A nanobody against a DUF5071 domain-containing protein

The surface this nanobody covers on its target, a DUF5071 domain-containing protein from Bacteroidota, is mostly helical. It offers leucines and aromatic rings mixed with polar amides, a loop carrying an asparagine and a proline, and a group of glutamates.

The target sequence is MQPQLPKHKGDLEAIADLKNYSYEQVKPIVPELLTWLQDLNWPVAGPIALYLQSIAKHITDDIIAILRGQDEVWKYWLVLVFGTNATAPIDPKLLAEFKRIATQPTKAEIAEETQELALEVIKKTKT

The starting nanobody is EVQLVESGGGLVQAGGSLRLSCVASGIILELMIMAWYRQPPGNERDWVATIGGDATKYADSVKGRFTVSRDNAKNTLYLQMNSLEPEDTATYYCWDTYRNIWGQGTLVTVSS

Modelled complex:
Amino acid sequence: MQPQLPKHKGDLEAIADLKNYSYEQVKPIVPELLTWLQDLNWPVAGPIALYLQSIAKHITDDIIAILRGQDEVWKYWLVLVFGTNATAPIDPKLLAEFKRIATQPTKAEIAEETQELALEVIKKTKT
Amino acid sequence: EVQLVESGGGLVQAGGSLRLSCVASGIILELMIMAWYRQPPGNERDWVATIGGDATKYADSVKGRFTVSRDNAKNTLYLQMNSLEPEDTATYYCWDTYRNIWGQGTLVTVSS
């Protein structure tokens, strides 16, 4: 059985079994799975986010590529999921990108409140 | 089993305030990304606010008037609604983003 991508924002059926796949099985579709986190208000986004957290150590470079891109809302949600709401230690490469956003934000990152979010991540990791 | 139970809705005059509660069982709210939604009569559910960790984000229509918060000891999510307007009339739901689980809703009616 191959992992499936949603056909639309509410396609929970397509991803019902996503949690049962290993990283190796989803590896080719990880970039596309991440696109479904562009708005965490989409019904499929949360379940996909929860799954992607379970393999976060394998997809650090994919996350960083988005954080360095230009979709400012997508960046906000990724910092929320993989930074603020992380349940395991954050990969040092990813933490460095959160520190960049916290201390050297772009104007867009300030306007989207992503800097505020990254500052919270840094605060939590110093304890 | 995960359950979310909203309460605190009722009838209030324009300009008034209400605080909604969402009591969770079967999950630890502090570890979740939670949201408040509302469904005006005859309309679709609209996003109101999201909370993850201590971070909050609000829809433009409620920013400055509504505040989401969480009491970790009571495993309860709150929505403080101030300066209520008739357009805020809706059934309000809390939502567990990760598990796509909804509460049953609590009705807020704002009269002019």

Every structure and binding effect here is computed, and none is measured. Numbering runs sequentially along each chain and follows no antibody scheme.

At the start, the binder's I33 in CDR1 rests against target L40, L80, V81 and N85. In CDR2, T50 and K57 meet target W77, while framework residues Y37 and W47 engage target N41. CDR3 contributes W95, T97 and Y98. Each step makes one substitution in the binder and is compared with the baseline, the best design so far.

So, Y98->A against the baseline: the variant is predicted to bind far more weakly. The tyrosine lies against target G46 and L50 and hydrogen-bonds to Q53 and N85. Alanine has neither ring nor hydroxyl, which probably explains why the nanobody can no longer be placed reliably.

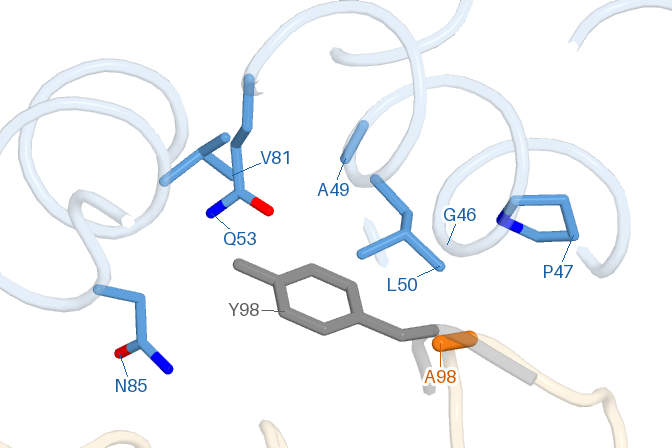
Y98->A near target G46, L50, Q53 and N85, with the old side chain gray, the new one orange and target residues blue. In every panel, a dashed line is a polar contact in that particular model; the text goes by what most predictions agree on, which may be fewer bonds.

Consider Y98->T, which is also expected to worsen binding greatly. No trustworthy bound arrangement emerges. Threonine does have a hydroxyl, but presumably holds it too close to the backbone to reach target Q53 and N85.

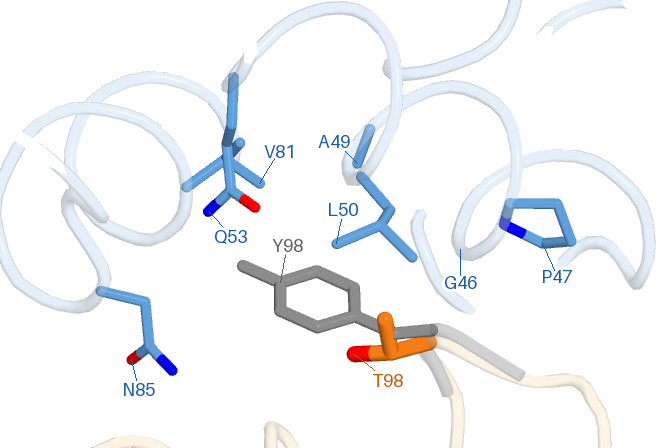
Y98->T, with target G46, L50, Q53 and N85.

N100->H is likely a major setback. This CDR3 asparagine only grazes target L12 and P43, yet with histidine the whole binding mode becomes uncertain. The ring may be too bulky here, though there are no dependable new contacts to check that against.

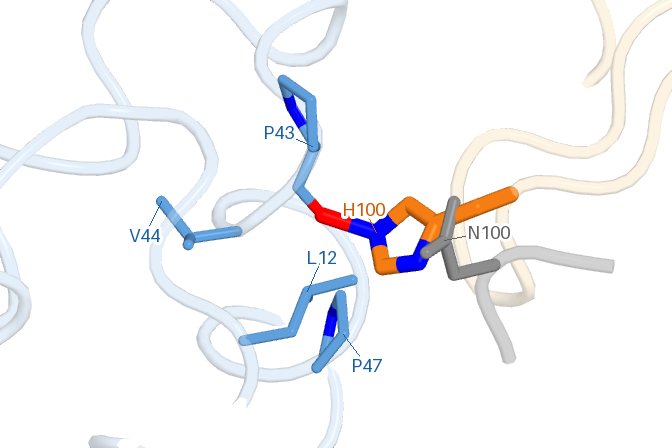
N100->H, with target L12, P43, V44 and P47.

For I33->M, predicted affinity falls far below the baseline. Isoleucine sits on the largely hydrophobic patch of target L40, L80, V81 and N85, whereas the methionine variant has no well-defined position on the target. Both residues are nonpolar, so the compact, branched shape seems to matter.

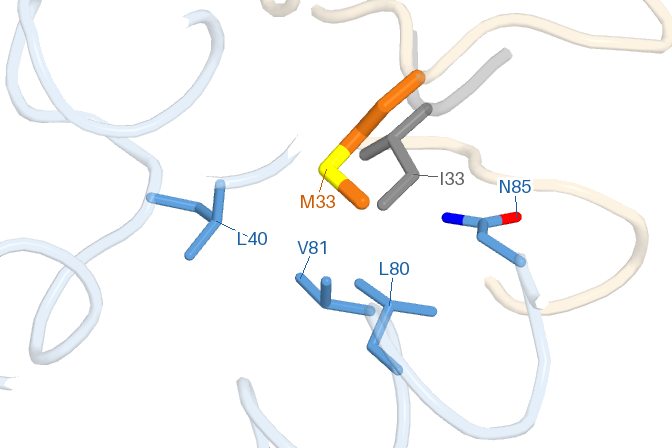
I33->M, with target L40, L80, V81 and N85.

The computed verdict on T97->I is improved binding. Both side chains lean on target L40, but isoleucine replaces a hydroxyl with hydrocarbon, plausibly a better neighbor for leucine. I97 joins the baseline.

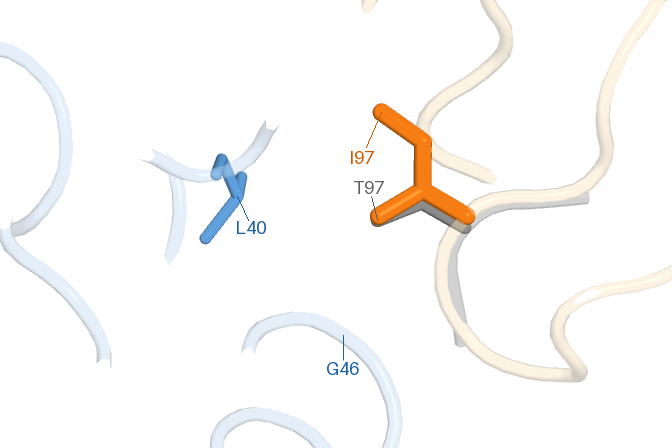
T97->I, with target L40 and G46.

The binder is next altered by N100->D, and its modelled grip stays about as it was. Aspartate is nearly the same shape as asparagine and brushes target L12 and P43 in the same way. The added charge appears to matter little, and the baseline keeps N100.

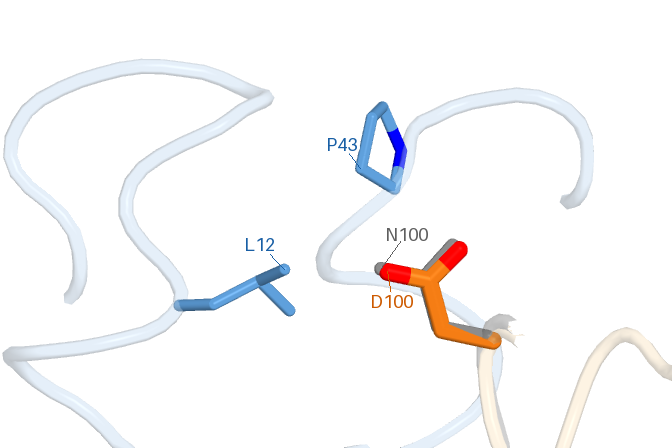
N100->D, with target L12 and P43.

Set A55->S against the baseline, and the variant is predicted to bind more tightly. This CDR2 alanine can hydrogen-bond to target E120 only through its backbone. Serine bonds to it through the side chain, and that pairing of a small donor with a carboxylate is the likely gain. S55 is carried forward with I97.

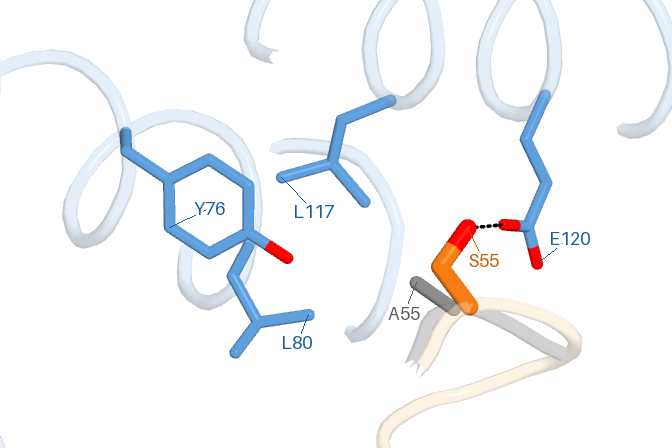
A55->S, with target Y76, L80, L117 and E120.

Take K57->R, which is expected to weaken binding sharply. Lysine lies along target Y76 and W77 and forms a salt bridge with E112. Arginine keeps Y76 and the salt bridge but leaves W77. Elsewhere, binder Y98 gains packing against target Q53, while the hydrogen bonds from binder S55 to target E120 and from the binder's L31 backbone to target N85 disappear. The broader guanidinium group may shift how the nanobody sits, despite conserving the charge. K57 stays.

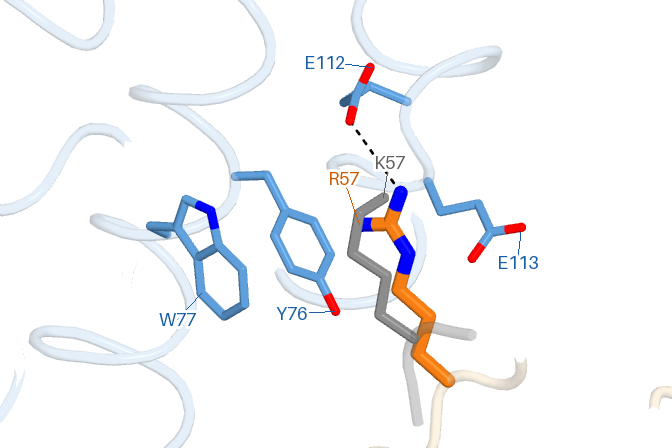
K57->R, with target Y76, W77, E112 and E113.

Y98->T, now made with I97 and S55 present, is again likely a large setback. In this baseline the tyrosine covers target G46, A49, L50 and N85, still hydrogen-bonding to Q53 and N85. The variant can be placed this time, but threonine merely skims target G46, P47 and L50 and makes neither bond, supporting the idea that it is too short.

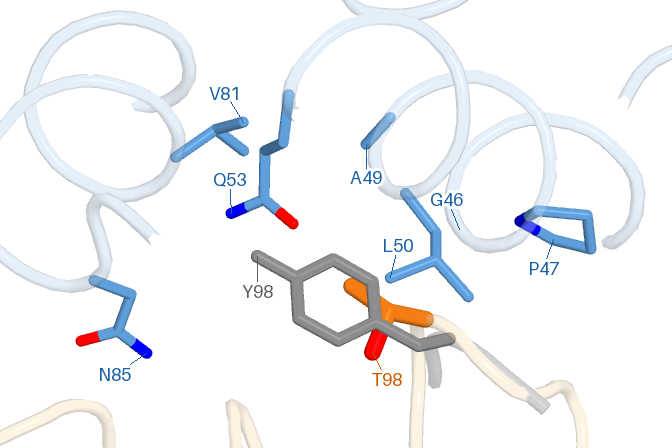
Y98->T, with target G46, P47, A49, L50, Q53 and N85.

With the reversion I97->T, predicted affinity declines from the baseline. The local contacts alone would mislead: isoleucine here only lightly touches target L40, G46 and P47, whereas threonine sits more closely against L40. However, binder Y98 loses its packing against target A49 and N85. Isoleucine may therefore help partly by positioning its neighbor, and it is retained.

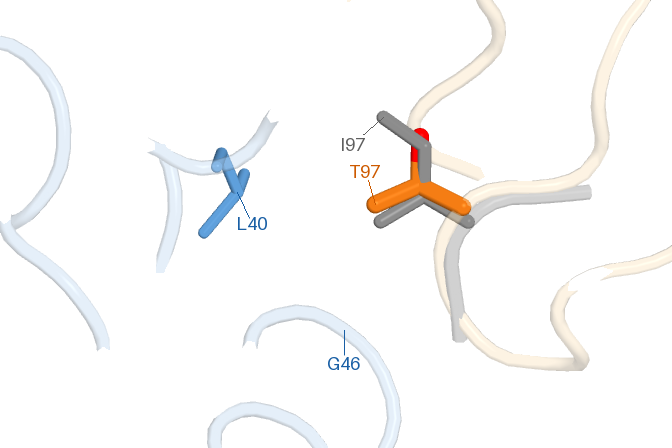
I97->T, with target L40 and G46.

The verdict on M32->T is better predicted binding. Either residue at this CDR1 position makes only glancing contact with target N85. The variant even gives up the backbone hydrogen bond from binder L31 to target N85, along with the packing of binder I33 on target V81 and binder K57 on target W77. The contacts do not explain the gain. T32 enters the baseline alongside S55 and I97.

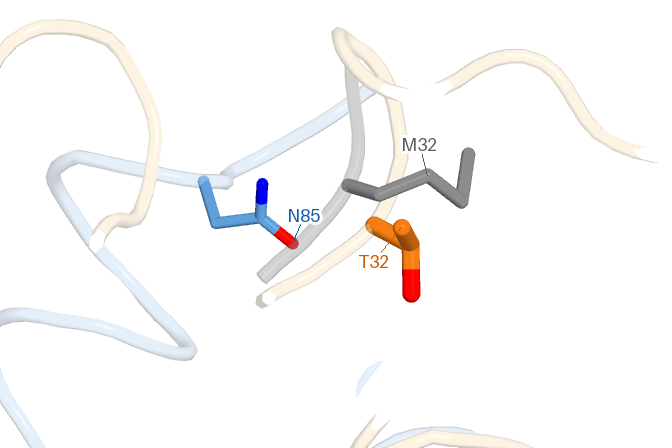
M32->T, with target N85.

Altering the binder by G52->L loosens its modelled grip drastically. The CDR2 glycine lies just within reach of target L80, T84 and E120, and with leucine no convincing complex is found. There may be no room for so large a side chain, or the loop may need the backbone freedom of glycine.

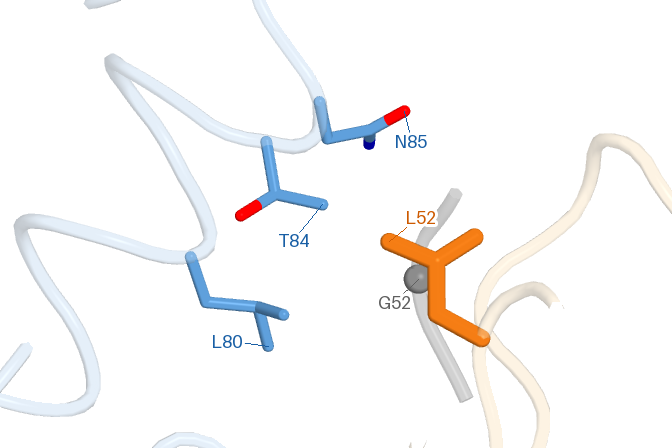
G52->L, with target L80, T84 and N85.

Compare E30->D with the baseline, and the two are predicted to bind about equally. Both acids sit at the fringe of the interface in CDR1, scarcely reaching target N85. Binder I33 loses its packing against that asparagine at no evident cost. The baseline keeps E30.

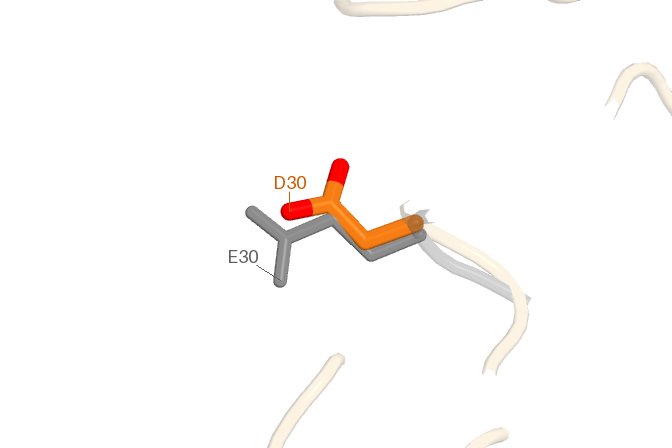
E30->D, with no target residue near enough to be drawn.

Consider Y98->H, which is expected to make binding much worse. Histidine is aromatic but shorter, and it only brushes target G46, P47, L50 and Q53, without the tyrosine's hydrogen bonds to Q53 and N85. Binder I33, K57 and W95 gain packing against target V81, W77 and P43, respectively, but apparently cannot make up the loss.

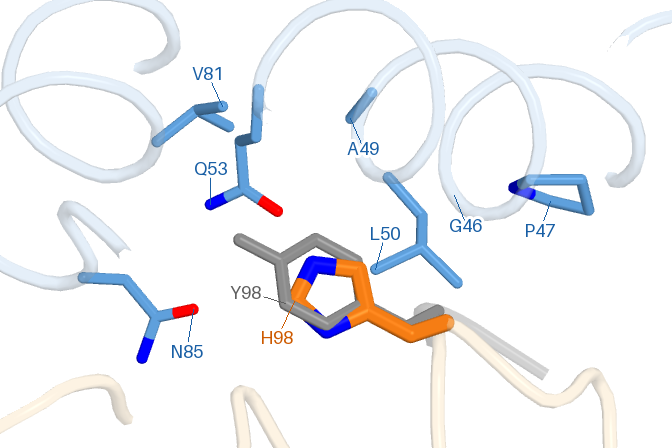
Y98->H, with target G46, P47, L50, Q53 and N85.

N100->F is likely a severe setback. Phenylalanine presses against target L12, P43 and P47, which asparagine hardly reaches, but binder Y98 loses its packing on target G46. Since histidine also fares badly and aspartate is tolerated, a ring here may disturb the seating of CDR3 by more than its added contact is worth.

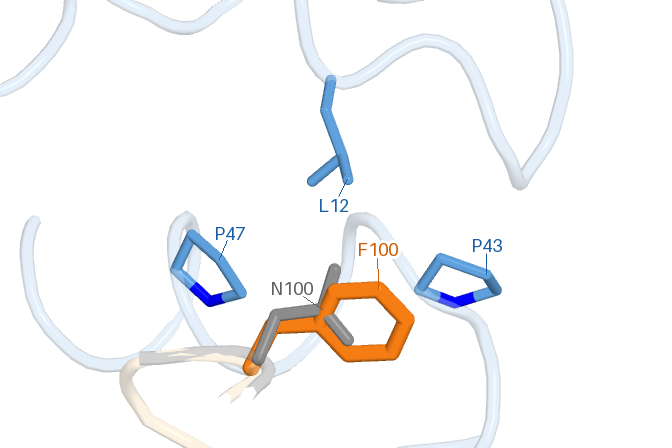
N100->F, with target L12, P43 and P47.

For Y98->V, computed affinity drops steeply from the baseline. Valine keeps the packing against target L50 but loses that against G46, A49 and N85, and its side chain cannot hydrogen-bond. A salt bridge between binder K63 and target E113 also goes. Hydrophobic contact with the leucine alone seems insufficient, and Y98 stays.

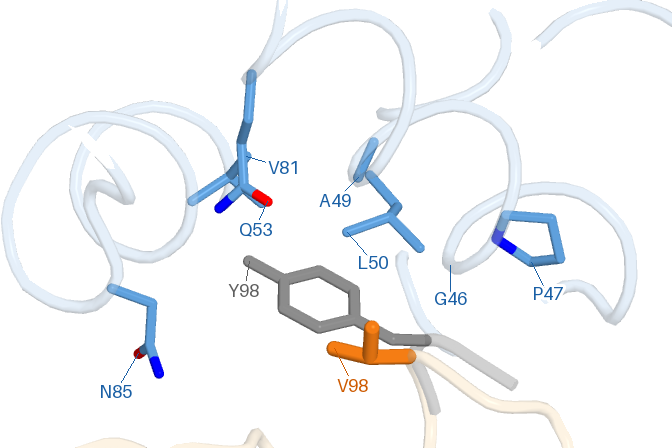
Y98->V, with target G46, A49, L50, Q53 and N85.

The best design overall is M32->T + A55->S + T97->I. It is predicted to bind far better than the starting nanobody, and its interface is modelled with confidence.

Its sequence is EVQLVESGGGLVQAGGSLRLSCVASGIILELTIMAWYRQPPGNERDWVATIGGDSTKYADSVKGRFTVSRDNAKNTLYLQMNSLEPEDTATYYCWDIYRNIWGQGTLVTVSS

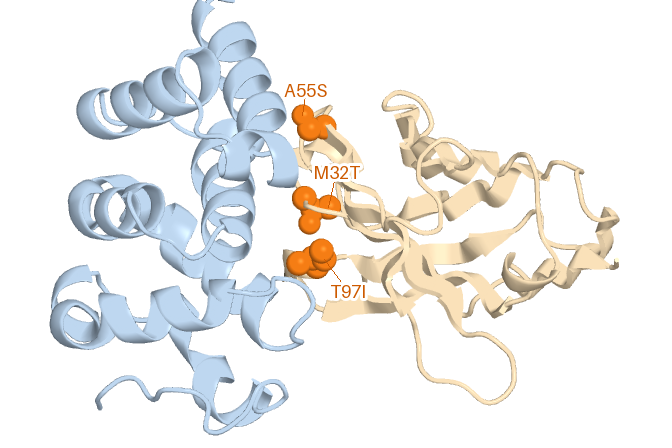
The final complex, with the target pale blue, the binder pale orange and the side chains of M32->T + A55->S + T97->I as orange spheres.

What the predictions favor most clearly is tyrosine at binder position 98, long enough to lie across target G46, A49 and L50 while hydrogen-bonding to Q53 and N85. Beside it, they prefer isoleucine to threonine at 97, near target L40. In CDR1 they favor branched isoleucine at 33, against target L80 and N85, and threonine at 32 for reasons the contacts leave open.

Toward the target's glutamates, the favored binder offers a serine hydroxyl at 55 for E120 and a lysine at 57 that pairs with E112 while lying on target Y76. Binder K63 pairs with target E113, binder Y37, W47 and W95 gather around target N41, and binder T50 meets target W77, though no step tests these positions.

The predictions argue against shortening the binder's Y98, putting a ring at 100 or leucine at 52, and the seemingly conservative I33->M and K57->R. Aspartate at 30 or 100 is tolerated but brings no expected gain.